The starting design is an 87-residue minibinder that lays two helices across Hypoxic response protein 1 from Alphaproteobacteria.

Target: MTVAAILSGKGHDTITARSEALLSEICETLAKYKIGAVVVCNGDKEIEGIISERDIVRTIGTKGPSSLNVPVTAVMTKEVVTCTEDNSVNEVMARMTQGRFRHMPVVKDGKLTGVISIGDVVKYKIAQVELEAEQMRSYITMA

Starting binder: SEKEKILEAIKEKIQEEHEKAQEEYQKRILKILKKLFGEDEEPLSEEERMDLAEEAIELIEEFERALIYSHNQVEDLLEAKRELAAQ

In silico complex, binder last:
Amino acid sequence: MTVAAILSGKGHDTITARSEALLSEICETLAKYKIGAVVVCNGDKEIEGIISERDIVRTIGTKGPSSLNVPVTAVMTKEVVTCTEDNSVNEVMARMTQGRFRHMPVVKDGKLTGVISIGDVVKYKIAQVELEAEQMRSYITMA
Amino acid sequence: SEKEKILEAIKEKIQEEHEKAQEEYQKRILKILKKLFGEDEEPLSEEERMDLAEEAIELIEEFERALIYSHNQVEDLLEAKRELAAQ
């Protein structure tokens, strides 16, 4: 199973923010779309960073709600680990597990084209269980 | 076979537990986030805010562990199904 297979089922529409966005706007986006991270990119879909629920919770917890008025760039992770559609899901899962993050942006030609999460991997691997069972029945029938 | 029925039941259980964990997480995290963002009528004290943020971090980490556990269960199931089919 490749990243492309997950994006085909999940969709390529990705919720993003611009670097000018305030943390308050990021919080609204996370709540509205029920997602755990937002990719920050420019107008050409080039990734500038990623910000997670954890980053925001930690910032508000230590600095208080006035921190909602700072731009996302003050808090976001700037060294973003990315993947491509050709990567295997197992490679991506290993990187997320080892790196202790659960969202990885997908890039094509240097531009954001999707996001994959550990939750997506679980969901689509459960679907893979059914597909592999059907393929094995096919082999038995043909023999 | 009885083994195929057992593996199918395990698949359904993994799927149900994963969906329940994800739904429960979303409900709990959104409730905490709304409070931290100041959407309630009563503002939080500094102590209440820090306690709530710690609760959110623990919830996030619990959910991450649950996701990894579910992934490992699916991998074990895939291996078991492949071994059964090879017999």

At one end of the interface, binder Leu36, Phe37 and Arg49 gather around target Ile60. In the middle, binder Glu64 forms salt bridges with target Arg54 and Arg102. At the other end, both helices meet the target helix bearing Val122, Lys125, Ile126 and Val129. All structures and binding changes here are computed, not measured.

## Round 1

Swapping histidine 71 to asparagine gives a predicted match for the incumbent, the best design so far, which stays. Asn71 still touches target Met93 and hydrogen-bonds to target Lys125, so the ring's extra contact with that lysine seems dispensable.

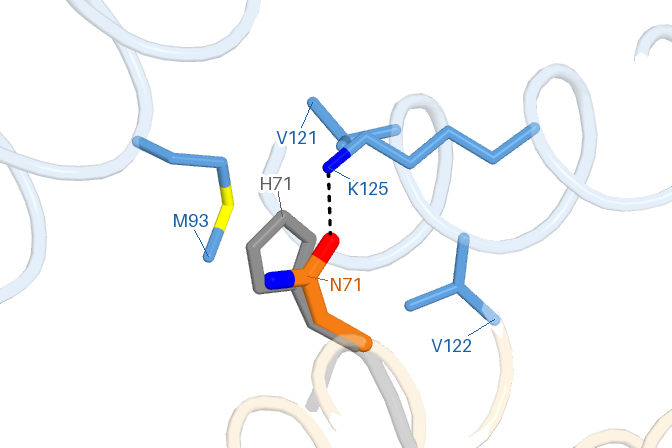
Histidine 71 to asparagine (old side chain gray, new orange), with target Met93 and Lys125 in blue. These views use one predicted model apiece and draw its polar contacts as dashes; some don't hold up in repeat predictions, and the text doesn't count them.

## Round 2

With isoleucine 29 to glycine, leucine 30 to tyrosine and serine 70 to aspartate, predicted affinity falls sharply. Positions 29 and 30 lose their light contacts with target Glu53 and Ala31. Glycine may destabilize the first helix, and Asp70 puts a charge against the target's nonpolar Val122.

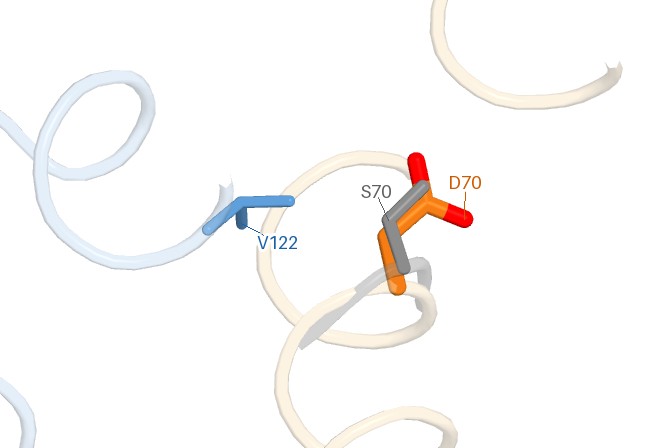
Serine 70 to aspartate, with target Val122.

## Round 3

Changing glutamine 15 to glutamate, leucine 36 to phenylalanine and phenylalanine 63 to alanine reduces modelled binding. Glu15 keeps target Ile126, but Ala63 no longer brushes target Arg102. Phe36 loses target Val57, while binder Phe37 and Arg49 lose side-chain contact with target Ile60, suggesting the ring disturbs this cluster.

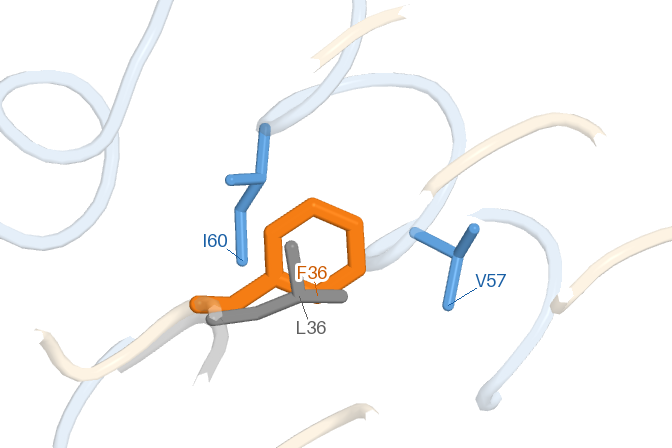
Leucine 36 to phenylalanine, with target Val57 and Ile60.

## Round 4

If methionine 50 goes to isoleucine, binding is likely to be comparable, and the incumbent stays. Either side chain only grazes target Gly61, leaving little to gain or lose.

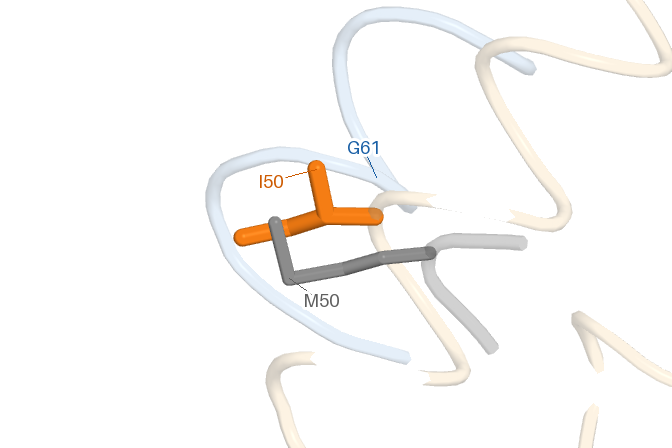
Methionine 50 to isoleucine, with target Gly61.

## Round 5

Phenylalanine 37 to tryptophan outperforms the incumbent in the prediction and is carried forward. Trp37 keeps target Cys27 and Leu68 but gives up target Ile60. Farther along the first helix, binder His18 now meets target Gly119 and hydrogen-bonds to its backbone, so the benefit may come from a small reseating of the helix.

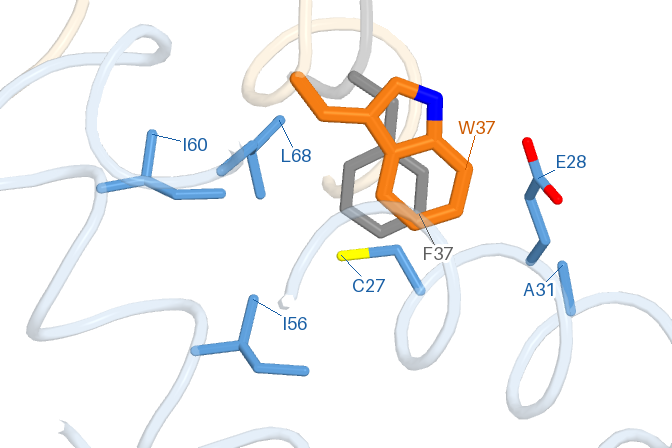
Phenylalanine 37 to tryptophan, with target Cys27, Ile60 and Leu68.

## Round 6

Under glutamate 64 to valine, valine 74 to tyrosine and glutamate 75 to alanine, expected affinity plunges. The model cannot place the binder reliably. The swaps remove the acids that paired with target Arg54, Arg102 and Lys125, and add bulk where Val74 fitted against target Lys125 and Ile126. Any of these could contribute.

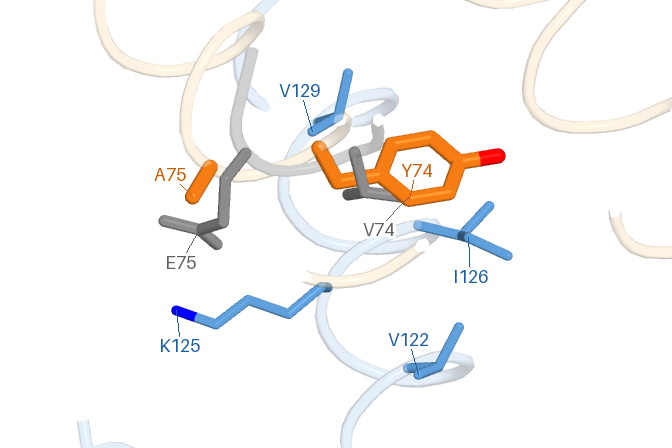
Valine 74 to tyrosine and glutamate 75 to alanine, with target Lys125 and Ile126.

## Round 7

Isoleucine 57 to glutamate, phenylalanine 63 to tyrosine and leucine 67 to tryptophan together weaken predicted binding. Glu57 trades contact with target Arg54 and Val57 for a salt bridge to target Arg58, perhaps a poor return for lost nonpolar packing. Tyr63 drifts from target Arg102, while Trp67 keeps target Ile118.

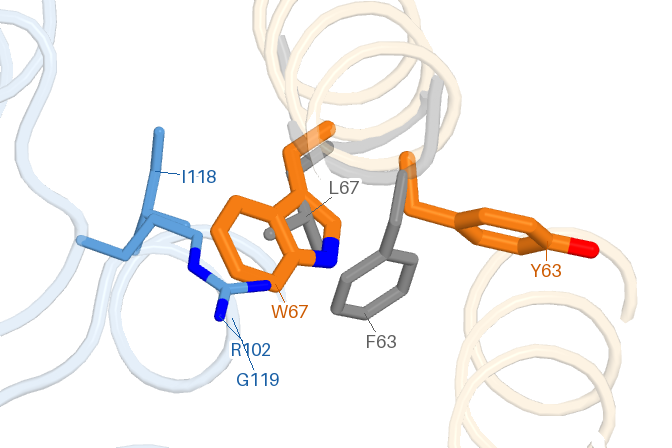
Leucine 67 to tryptophan and phenylalanine 63 to tyrosine, with target Arg102 and Ile118.

## Round 8

If glutamate 61 becomes aspartate, binding is expected to be similar, so the incumbent stands. The shorter acid still reaches target Arg54 and preserves the salt bridge.

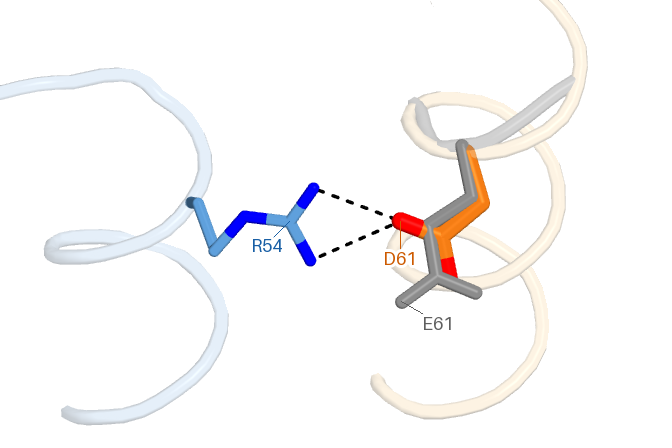
Glutamate 61 to aspartate, with target Arg54.

## Round 9

Tyrosine 25 to glutamate, arginine 49 to glutamate and lysine 81 to glutamate leave the design far behind in predicted binding. Tyr25 had hydrogen-bonded to target Glu53 and Arg102, Arg49 to the backbone of target Ile60 and Gly61, and Lys81 had paired with target Glu130. The binder now sits differently, with Glu49 at target Arg102 and Glu25 near the like-charged target Glu130. Losing those anchors plausibly drives the move.

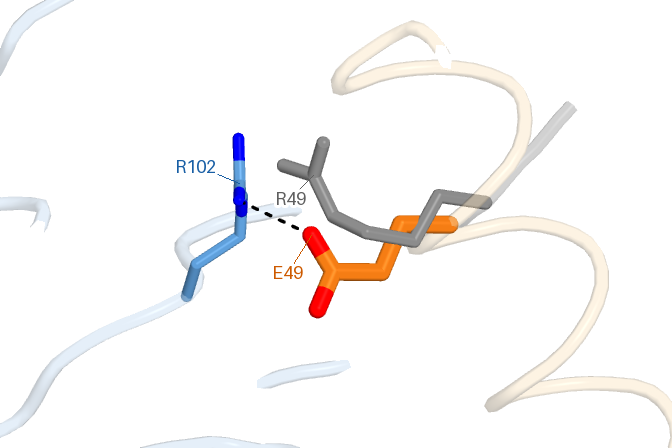
Arginine 49 to glutamate, with target Arg102 and the old binder laid onto the new pose.

## Round 10

With arginine 49 to isoleucine, methionine 50 to phenylalanine and leucine 67 to tyrosine, computed affinity drops steeply. The pose shifts, none of the new side chains holds a steady contact, and binder His18 leaves target Gly119. Isoleucine cannot reproduce arginine's hydrogen bonds to the target backbone, a plausible cause, though not an isolated one.

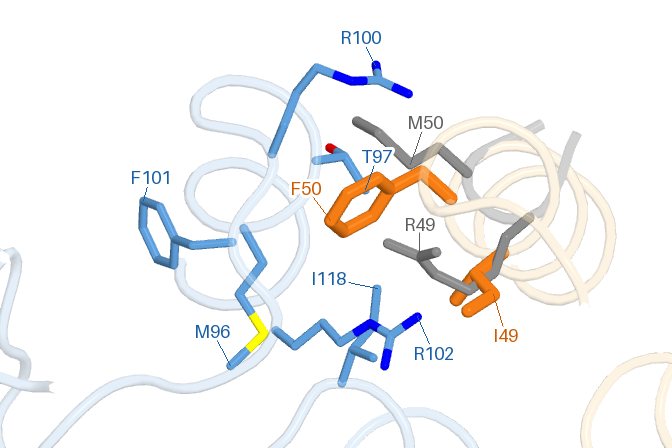
Arginine 49 to isoleucine and methionine 50 to phenylalanine, with target Arg100, Phe101 and Arg102 and the old binder laid onto the new pose.

## Round 11

Histidine 18 to phenylalanine, tryptophan 37 to glutamine and leucine 78 to methionine improve modelled binding, and all three join the incumbent. Phe18 gives up the backbone hydrogen bond but lies across target Gly119, Val122 and now Lys123, a surface that may suit a nonpolar ring. Gln37 keeps target Cys27 and Leu68, so these contacts need no aromatic. Met78 moves from target Glu132 to Lys125. No single swap can take the credit.

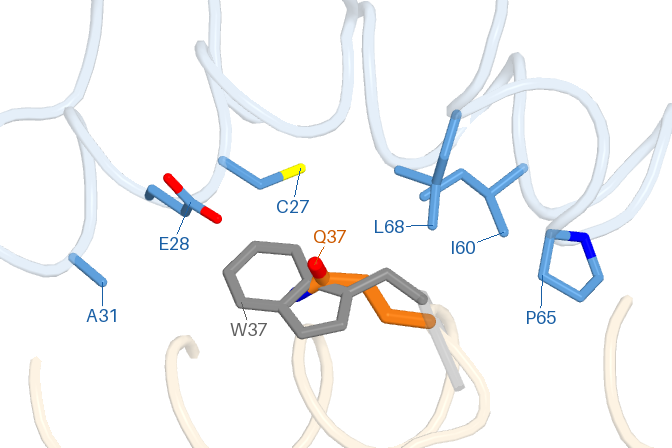
Tryptophan 37 to glutamine, with target Cys27 and Leu68.

## Round 12

If isoleucine 29 becomes phenylalanine, binding is likely to be about the same, and the swap is not kept. The ring retains target Glu53 and adds target Val57, but binder Tyr25 loses its hydrogen bond to target Arg102, possibly cancelling the gain.

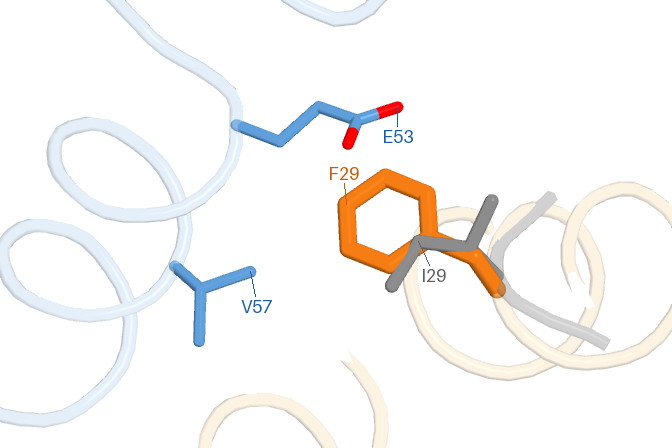
Isoleucine 29 to phenylalanine, with target Glu53 and Val57.

## Round 13

Lysine 11 to tryptophan, leucine 36 to tryptophan and methionine 50 to leucine badly underperform the incumbent in the prediction. Trp11 adds target Ile126 and a hydrogen bond to target Glu130, while Leu50 still skims target Gly61. Trp36 keeps target Val57 and Ile60 but may crowd binder Gln37, which loses target Cys27 and Leu68. Binder Tyr25 also lets go of target Arg102. The contacts only partly explain so large a drop.

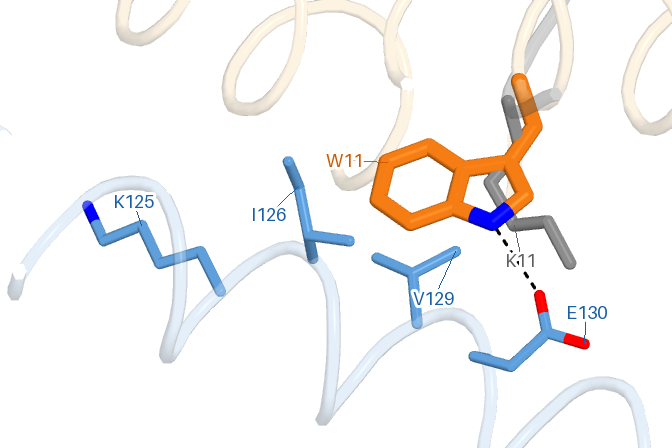
Lysine 11 to tryptophan, with target Ile126, Val129 and Glu130.

## Round 14

Under glutamine 37 to aspartate, glutamate 64 to methionine and isoleucine 68 to proline, predicted affinity goes far down, and no dependable pose emerges. Proline probably disrupts the second helix, Met64 cannot form the salt bridges to target Arg54 and Arg102, and aspartate brings charge to the nonpolar target Cys27 and Leu68.

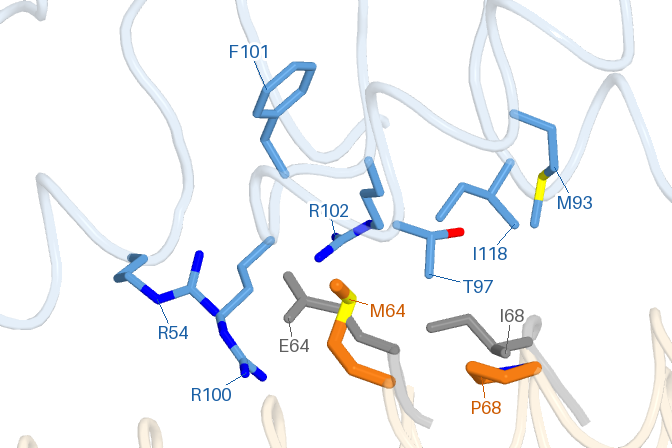
Glutamate 64 to methionine and isoleucine 68 to proline, laid onto the earlier pose, with target Arg54, Met93, Thr97 and Arg102.

## Round 15

Glutamate 64 to arginine leaves modelled binding comparable, and the incumbent stays. Despite the nearby positive charge of target Arg100, Arg64 lies along target Arg100, Phe101 and Arg102 and hydrogen-bonds to the backbone of target Met96 and Thr97. Binder Glu61 pairs with target Arg54. These contacts apparently make up for the lost salt bridges.

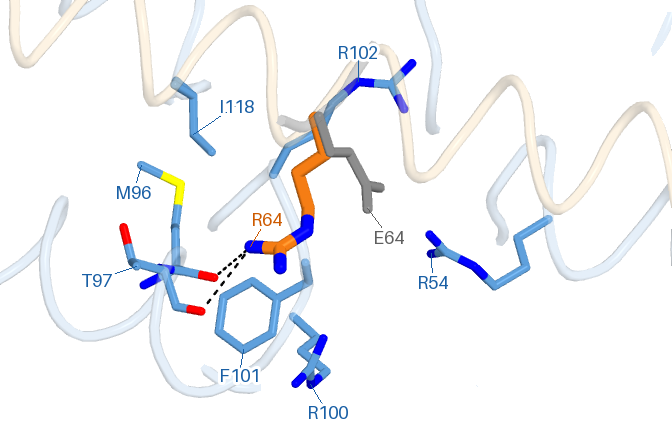
Glutamate 64 to arginine, with target Arg54, Met96, Thr97, Arg100 and Arg102.

## Round 16

If leucine 36 goes to tryptophan, phenylalanine 63 to tyrosine and serine 70 to methionine, binding is likely to be poorer. Trp36 keeps its partners, but binder Gln37 loses target Leu68 and binder Arg49 loses its bond to target Gly61, again suggesting crowding. Tyr63 and binder Glu64 loosen their hold on target Arg102, and Met70 only brushes target Val122.

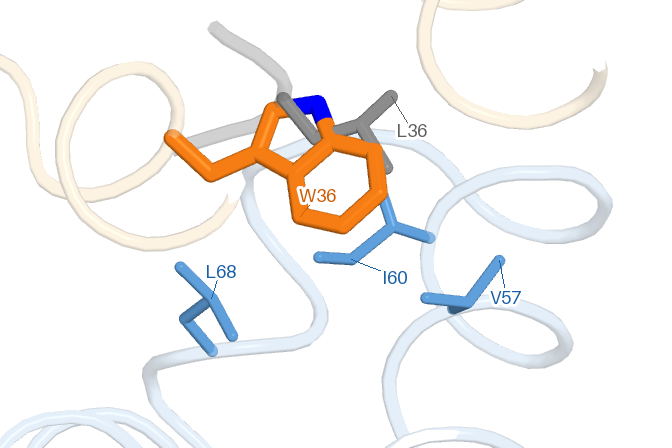
Leucine 36 to tryptophan, with target Val57, Ile60 and Leu68.

## Round 17

Isoleucine 57 to leucine matches the incumbent in predicted binding and is not kept. Leu57 loses target Arg58 but preserves the contacts with target Arg54 and Val57 that glutamate gave up, so those may matter more.

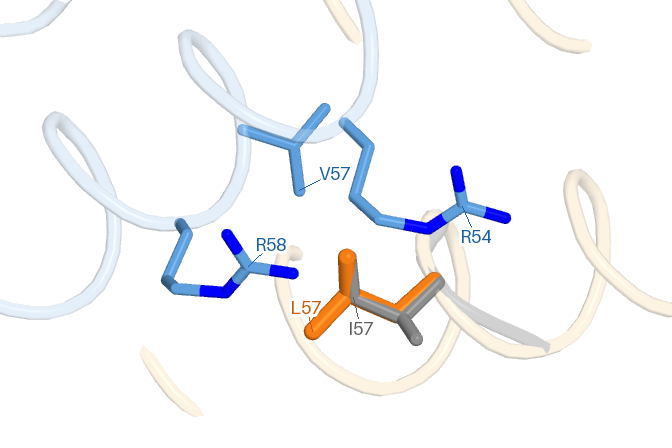
Isoleucine 57 to leucine, with target Arg54, Val57 and Arg58.

## What this target wants

The best design comes from round 11 and differs from the start at Phe18, Gln37 and Met78. It is predicted to bind better than the start, with a confidently modelled interface.

Final binder: SEKEKILEAIKEKIQEEFEKAQEEYQKRILKILKKLQGEDEEPLSEEERMDLAEEAIELIEEFERALIYSHNQVEDLMEAKRELAAQ

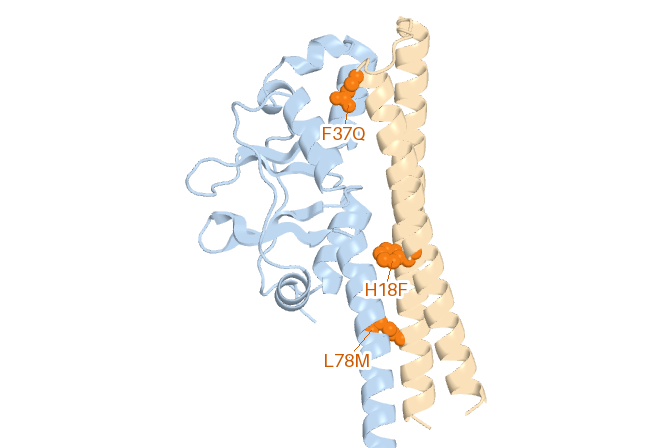
The final complex, with the target pale blue, the binder pale orange and side chains changed from the start as orange spheres.

Around target Val57 and Ile60, the predictions favor medium aliphatic side chains: leucine at binder position 36, and isoleucine or leucine at 57. Binder position 37 covers target Cys27 and Leu68, with tryptophan preferred to phenylalanine and glutamine serving in the best combination. Binder Arg49 appears to anchor this end through the target backbone.

In the middle, they favor polar partners: binder Tyr25 for target Glu53 and Arg102, and either glutamate or arginine at binder position 64, each with its own contacts. Along the target helix from Ile118 to Val129, the best design uses nonpolar Phe18, Leu67, Val74, Leu77 and Met78, while its His71 (or asparagine) and Glu75 engage target Lys125.

The predictions argue against aromatics at binder position 36, replacing Arg49, nonpolar residues at 64, and glycine or proline within the helices. Those warnings all come from combined swaps, so individual blame remains uncertain.